# Substitutions in a minibinder against a Halobacteriovorax DUF306 protein

The binder covered a loop and the adjoining helix of a DUF306 domain-containing protein from Halobacteriovorax. This surface offered exposed hydrophobic side chains, open backbone groups and a scattering of polar and charged residues. All structures and outcomes here were computed, and no affinity was measured.

Target sequence: MKTILFITSIFLFSCATIKEAKNQNILGKWKVTNIQNVEIPKEVDSHFNFQMEDKLGGNSSCNNYFATYKVKGSEVMISQSGSTKKLCFGKLNNYEFLFFQSLPLVHRFETERNHLTLFSKEGKVLFKATRD

Starting binder, 83 residues: DNNAALKKFLIELAKKSGRMDKESVKELEKGDEPSQYYFLLDKAKEYAKDDPKLKKLVKELLEKYKDKSKSKLFKEFYKKINQ

Here is the predicted structure of the unmutated complex.
Amino acid sequence: MKTILFITSIFLFSCATIKEAKNQNILGKWKVTNIQNVEIPKEVDSHFNFQMEDKLGGNSSCNNYFATYKVKGSEVMISQSGSTKKLCFGKLNNYEFLFFQSLPLVHRFETERNHLTLFSKEGKVLFKATRD
Amino acid sequence: DNNAALKKFLIELAKKSGRMDKESVKELEKGDEPSQYYFLLDKAKEYAKDDPKLKKLVKELLEKYKDKSKSKLFKEFYKKINQ
């Protein structure tokens, strides 16, 4: 009577690798939902598009903007290079003002699933966004 | 009121410059928000620095409305764009 030996392979996955990947995933398009304490209505076009080659673009509510960014761990530095020059009226101008007032203050980010949060150097929440 | 001529100036600027979409023009026509008029004046000045056609349009419209406005904001803007 021949004895058959079954070898069972156990796959071990490291949770540490998954956590590191989450913190590095700023790339892609994010719909802004809050600027500081102000909720941005969903019909308002306020978004980030963090692209490869250090390119950041999107819309600030009224104008399209262009920027560069650098990421180091959870730190992010943003340098705006320009925008379109549309004239808007009313609430769009208020949202755009907050957007451009807040953008240069960004120093850190966190990602969790489809949520992005951008923070000041002092740890104040500046932007909340959802993956588009 | 004191902002009537300023509002007419801003509506005409928005329409003739081609820089404001139709929905924002409708909101400007309905609105009565002096802080938004200041914001538009400041943006028009900023944009005109690098756009000779826009600067010419702003100056032409300012001459049309300069004696018709009692607005302090409009008078201050008139001084700034002409220096």
């Amino acid at each position: 009577m021949k004895t058959i030996l079954f070898i069972t392979s156990i796959f071990l996955f490291s949770c540490a690798t998954i956590k590191e990947a989450k913190n590095q995933n700023i790339l892609g398009k994010w719909k802004v939902t809050n600027i500081q304490n102000v909720e941005i209505p969903k019909e308002v076009d306020s978004h980030f598009n963090f692209q490869m080659e250090d390119k950041l673009g999107g819309n600030s509510s009224c104008n399209n903007y262009f920027a560069t960014y650098k990421v180091k761990g959870s730190e992010v530095m943003i340098s705006q290079s320009g925008s379109t020059k549309k004239l808007c009226f009313g609430k769009l101008n208020n949202y755009e003002f907050l957007f451009f007032q807040s953008l240069p203050l960004v120093h850190r980010f966190e990602t969790e699933r489809n949520h992005l949060t951008l923070f000041s150097k002092e740890g104040k929440v500046l932007f909340k966004a959802t993956r588009d | 009121d004191n902002n009537a001529a300023l509002k007419k100036f801003l509506i005409e600027l928005a329409k003739k410059s081609g820089r404001m979409d139709k929905e924002s023009v409708k909101e400007l026509e309905k609105g009565d928000e002096p802080s938004q008029y200041y914001f538009l004046l400041d943006k028009a000045k900023e944009y005109a620095k690098d756009d000779p056609k826009l600067k010419k349009l702003v100056k032409e419209l300012l001459e049309k409305y300069k004696d018709k406005s009692k607005s302090k904001l409009f008078k201050e803007f008139y001084k700034k764009i002409n220096q």

The target loop ran from T84 to G90, with N63 nearby, and the helix presented N93, N94, E96 and F97. The binder met them with loop residues R19 and M20 and with its second and third helices. Each variant was built on and compared with the parent, the best design at that point.

## K43E/Y47A

The call for K43E/Y47A was that predicted binding was sharply down. Both positions lay in the binder's third helix, where K43 had grazed target L87. Y47 had rested against target K85 and L87 and hydrogen-bonded to N63 and the K86 backbone. The variant could not be placed reliably on the target. Removing the ring and reversing a charge were both plausible causes.

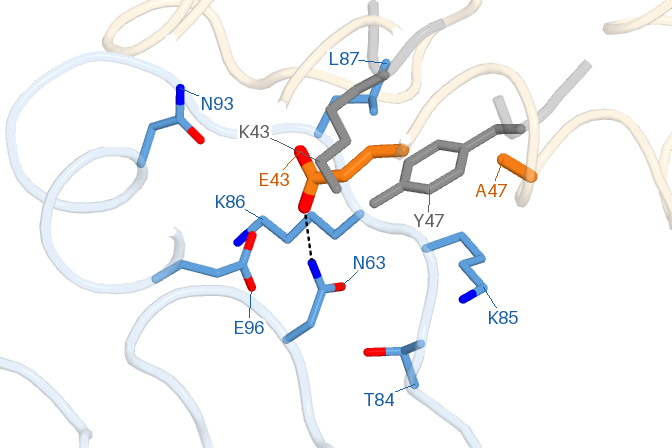
K43E/Y47A near target N63, K85, K86, L87 and E96, with old side chains in gray, new ones in orange and target residues in blue. Only one of the repeated predictions is pictured each time, with dashes for its possible hydrogen bonds; the text goes by what most predictions agree on, which may be fewer bonds.

## L40F/Y47F

Compared with the parent, L40F/Y47F showed a loss of predicted affinity. In the third helix, F40 touched target L87 as leucine had. F47 still lay against target K85 and L87 but, lacking a hydroxyl, made no hydrogen bond to N63 or the K86 backbone. This suggested that the tyrosine supplied more than bulk.

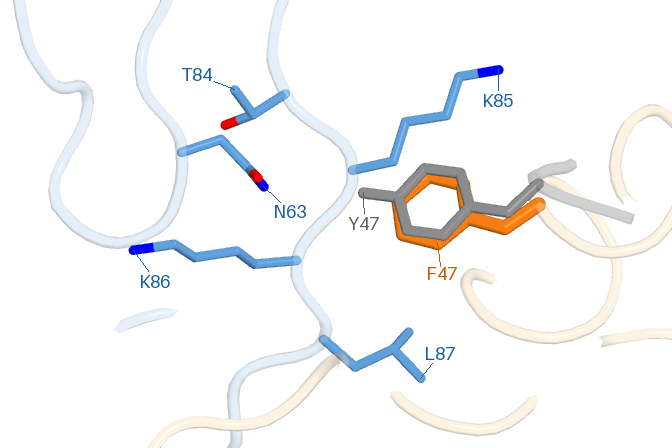
Y47F beside target N63, K85, K86 and L87.

## N2I/F39L

The verdict on N2I/F39L was stabilizing for modelled binding. Binder position 2, in the N-terminal loop, made no persistent target contact as either residue. In the third helix, F39 had met target N93 and F97, whereas the smaller L39 met N93 and N94. Binder Q36 lost its hydrogen bonds to target G90 and N93, and binder D50 its salt bridge to K85, so the contacts did not readily explain the gain. The variant became the parent.

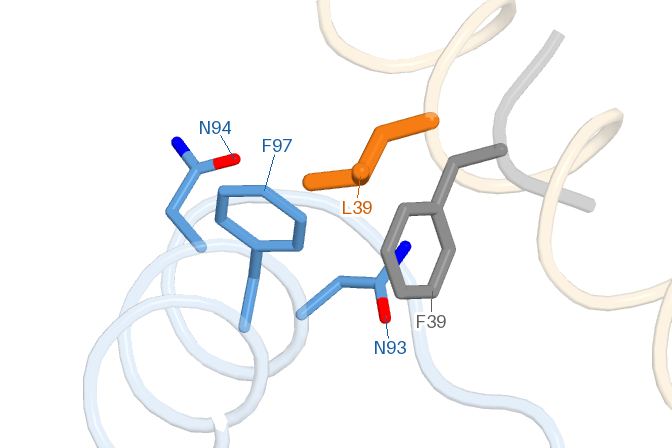
F39L beside target N93, N94 and F97.

## Q36D/A44I

For Q36D/A44I, predicted binding was up. Both sites were in the third helix. D36 lay against target F89 and G90, as glutamine had. A44 had hardly reached target L87, but I44 settled against it, plausibly burying more of that hydrophobic side chain, although the effects of the substitutions could not be separated. Both were carried forward, making the parent N2I/Q36D/F39L/A44I.

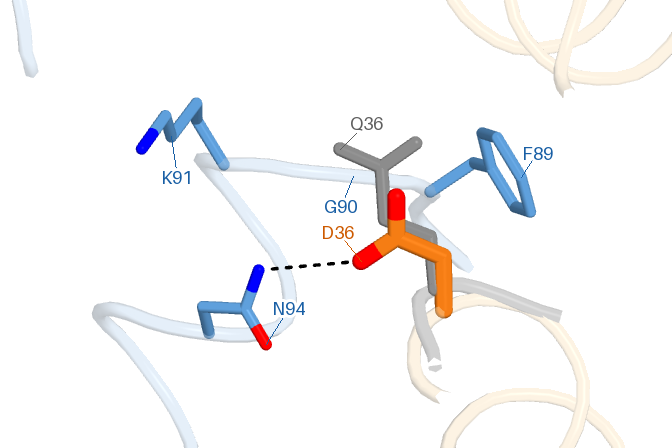
Q36D near target F89, G90, K91 and N94.

## L40K/Y47F

Relative to this parent, L40K/Y47F showed a large loss of predicted affinity. Binder L40 had bridged target L87 and F89. Lysine brought a charge to that hydrophobic site, while F47 removed the hydroxyl used near target N63 and K86. No dependable pose emerged, so the new contacts were unknown.

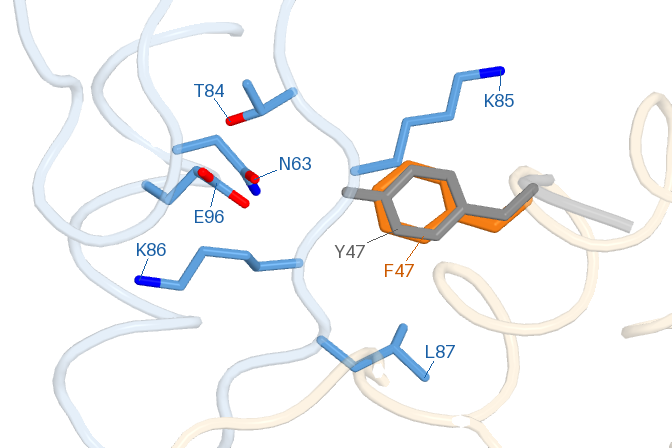
Y47F near target N63, K85, K86 and L87.

## S24V/D36W

S24V/D36W was predicted to be strongly destabilizing for binding. In the binder's second helix, valine turned a glancing contact with target C88 and F89 into closer packing. W36 retained contact with F89 and G90, while binder M20 lost C88. The bulky indole may have fitted poorly against the loop, though the contacts did not establish this.

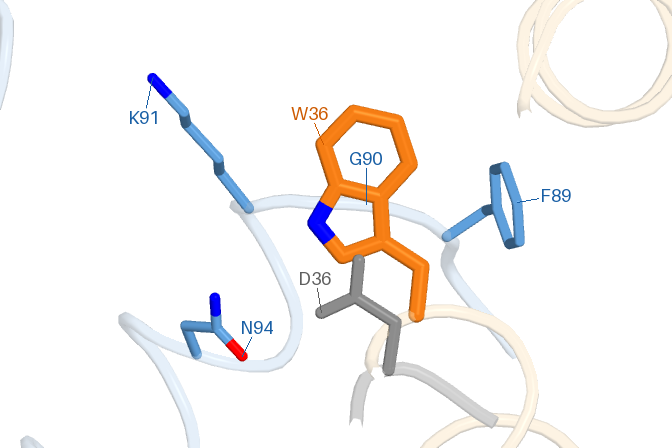
D36W near target F89, G90, K91 and N94.

## R19Y/I44F

With R19Y/I44F, computed binding fell steeply. Binder Y19 kept the backbone-to-backbone hydrogen bond with target L87 and touched K85 and L87, but lost arginine's bond to the K85 backbone. F44 still met L87. Binder Y47 lost its bonds to N63 and K86, and a new salt bridge from binder D21 to target K86 apparently did not compensate. The added rings may have disturbed the polar contacts around L87.

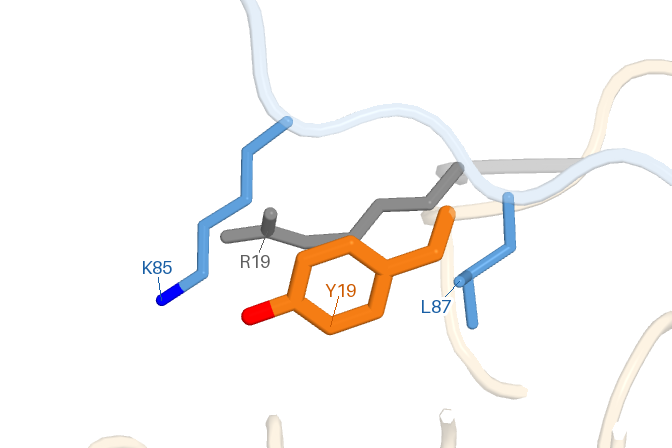
R19Y beside target K85 and L87.

## R19Q/M20H

Against the parent, R19Q/M20H showed a large drop in expected affinity. In the binder loop, Q19 retained only the main-chain bond to target L87. M20 had lain against L87 and C88, whereas the more polar H20 merely brushed K86 and L87. Binder A14 and S24 engaged target F89, but D36 and Y37 left it and L40 left L87, suggesting that the interface had shifted.

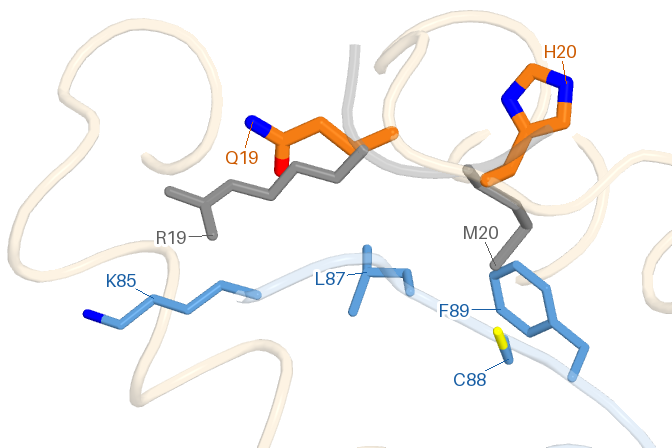
R19Q/M20H near target K85, L87, C88 and F89.

## R19F/Y47R

The verdict on R19F/Y47R was strongly destabilizing for predicted binding. Binder F19 stayed against target L87 and kept the main-chain bond, but could not hydrogen-bond to the K85 backbone. Binder R47 did so instead, while giving up tyrosine's bonds to N63 and K86. Binder E27 gained target F89, M20 lost C88 and I44 lost L87. An arginine elsewhere did not appear to replace the original arrangement.

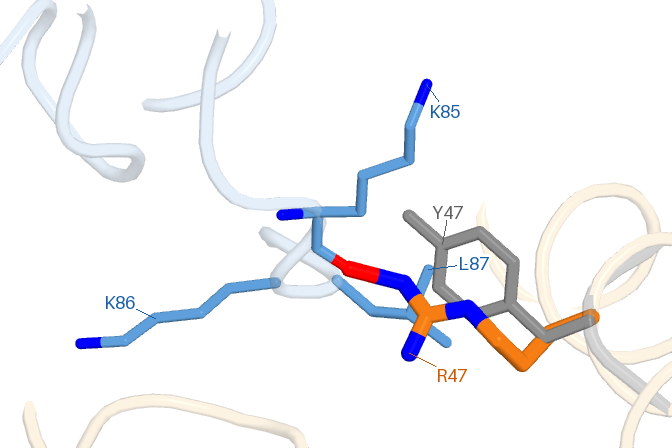
Y47R near target K85, K86 and L87, with the old binder laid onto the new pose.

## S24V/L40F

The call for S24V/L40F was that predicted binding was about flat. Binder V24 pressed against target C88, which M20 no longer touched. F40 kept target F89 and exchanged L87 for C88, perhaps trading one hydrophobic contact for a comparable one. The tolerance of this pair pointed toward D36W and Y47F as the likelier liabilities in the earlier pairings. The parent was retained.

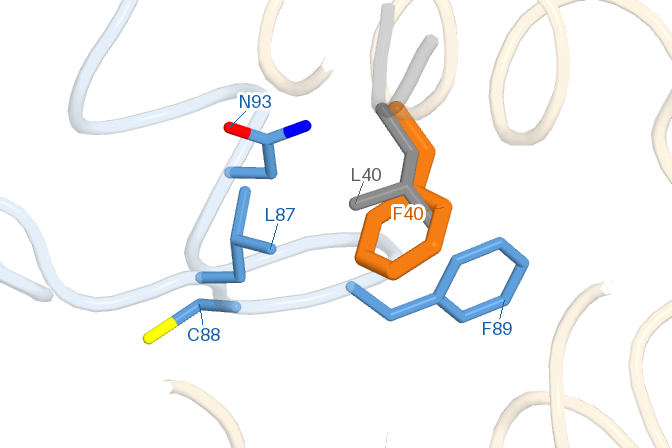
L40F beside target L87, C88, F89 and N93.

## L39P/Y47L

Compared with the parent, L39P/Y47L lost predicted affinity. Binder P39 kept target N93 but not N94, and proline, with no backbone NH, may have strained the third helix. L47 preserved packing with target K85 and L87 without tyrosine's hydrogen bonds. Binder L40 also lost target F89, while E27 gained it.

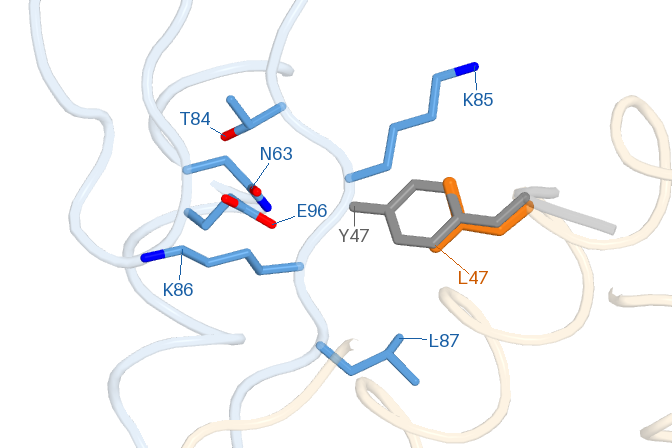
Y47L near target N63, K85, K86 and L87.

## R19A/D36Q

R19A/D36Q was destabilizing for modelled binding. Even alanine at binder position 19 touched target L87 and kept the main-chain bond, but the bond to the K85 backbone disappeared. The restored Q36 met target F89 and G90 just as aspartate had, leaving the missing arginine bond as the visible, though unproven, explanation.

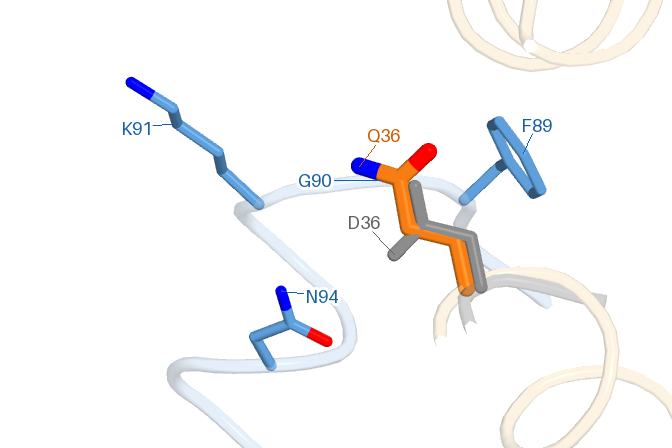
D36Q near target F89, G90, K91 and N94.

## Y37V/I44L

For Y37V/I44L, predicted binding was down. In the third helix, V37 still touched target F89 and L44 still touched L87, so the contacts did not account for the loss. A smaller surface at 37 or different branching at 44 may have loosened the fit.

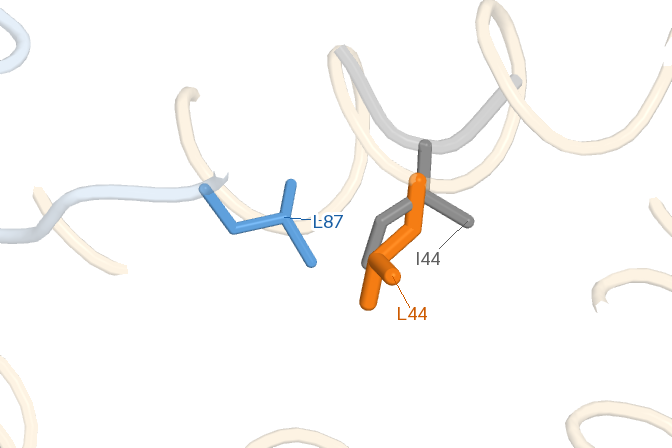
I44L beside target L87.

## D36Q/L39F

Relative to the parent, D36Q/L39F showed lower computed affinity. Both binder positions had returned to their starting residues. Q36 kept target F89 and G90, F39 touched N93 but not N94, and the parent's salt bridge between binder K43 and target E96 was lost. Because I2 and I44 remained, the result implied that D36, L39 or both contributed to the parent's advantage.

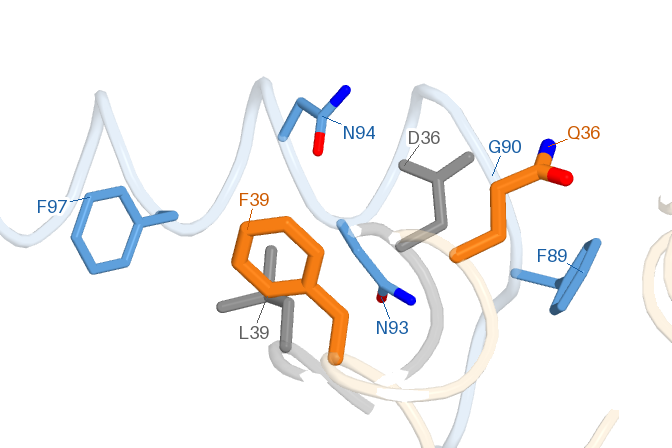
D36Q/L39F near target F89, G90, N93, N94 and F97.

## D36Q/Y47Q

The verdict on D36Q/Y47Q was destabilizing for predicted binding. Contacts at binder position 36 were unchanged. Q47 lay against target K85 and L87 and hydrogen-bonded to the K85 and K86 backbone, but missed N63, while binder R19 lost its own bond to K85. Glutamine seemed to redistribute the polar contacts without reproducing tyrosine's reach.

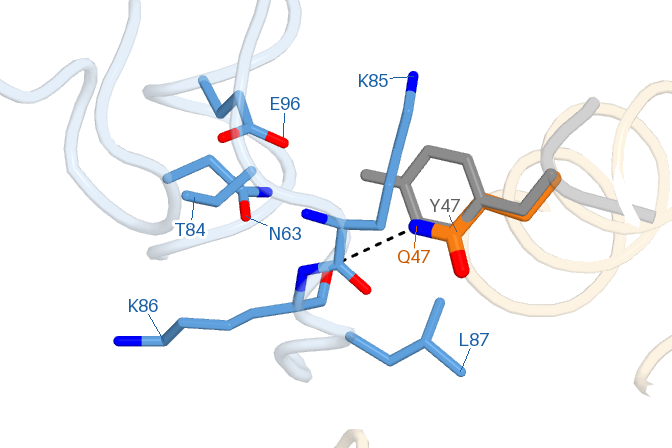
Y47Q near target N63, K85, K86 and L87.

## L40R/K43Q

With L40R/K43Q, expected binding was far down. Binder R40 kept target F89, left L87 and hydrogen-bonded to N93 and the C88 backbone. Q43 touched L87 and replaced the salt bridge to target E96 with a hydrogen bond. Binder L10 gained F89, but D36 and Y37 lost it, and L39 lost N94. The new polar contacts probably could not offset placing a charge amid hydrophobic packing.

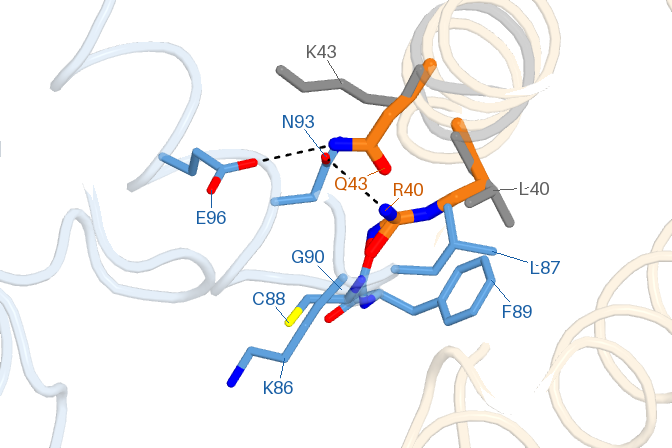
L40R/K43Q near target L87, C88, F89, N93 and E96.

## R19K/L39Y

Against the parent, R19K/L39Y showed a loss of predicted affinity. Binder K19 preserved the charge and the contacts with target L87 but not the bond to the K85 backbone, which apparently depended on arginine's guanidinium group. Y39 kept target N93, traded N94 for F97 and hydrogen-bonded to E96, while binder K43 lost its salt bridge to that glutamate.

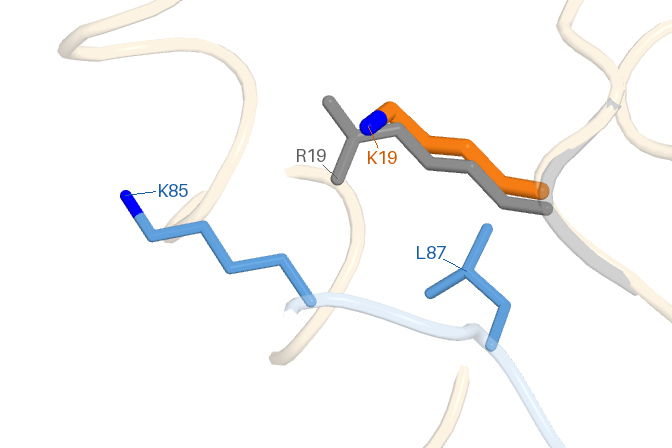
R19K beside target K85 and L87.

## L28I/L40A

L28I/L40A was predicted to be strongly destabilizing for binding. In the second helix, I28 touched target F89 as leucine had, and neighbouring E27 gained that contact. Binder A40 kept F89 but no longer reached L87. Unlike phenylalanine, alanine offered no replacement bulk and may have left a cavity, though I28 could also have contributed.

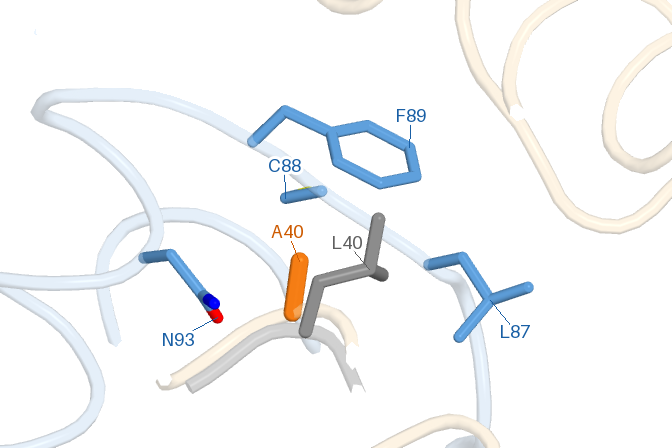
L40A beside target L87, C88, F89 and N93.

## The final design

The best design overall was N2I/Q36D/F39L/A44I. Its predicted binding was far better than that of the starting binder, and its interface was modelled with confidence.

Final binder: DINAALKKFLIELAKKSGRMDKESVKELEKGDEPSDYYLLLDKIKEYAKDDPKLKKLVKELLEKYKDKSKSKLFKEFYKKINQ

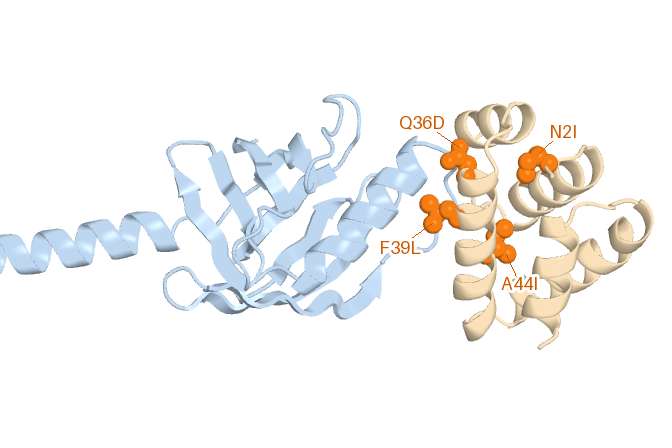
The final complex, with the target in pale blue, the binder in pale orange and side chains that differ from the start as orange spheres.

## What the predictions favored at this surface

The predictions favored a hydrophobic enclosure for target L87 and F89. Binder M20, I44 and Y47 surrounded L87, L28 and Y37 met F89, and L40 spanned both. Position 40 appeared to need a substantial nonpolar side chain: phenylalanine was tolerated alongside V24, whereas variants with lysine, arginine or alanine fared far worse.

Beside this core, the models favored R19 for bonding to the target's K85 backbone and Y47 for bonding to N63 and the K86 backbone. Every variant replacing either residue lost ground. Toward the target helix, the preferred set was a short D36 against F89 and G90, an aliphatic L39 against N93 and N94, and a positive K43 opposite E96.

Substitutions were always paired, so these individual preferences remained inferences. Together, the predictions argued against bulky rings at 36 and 44, rings or proline at 39, charge or a cavity at 40, and even conservative replacements of R19 or Y47.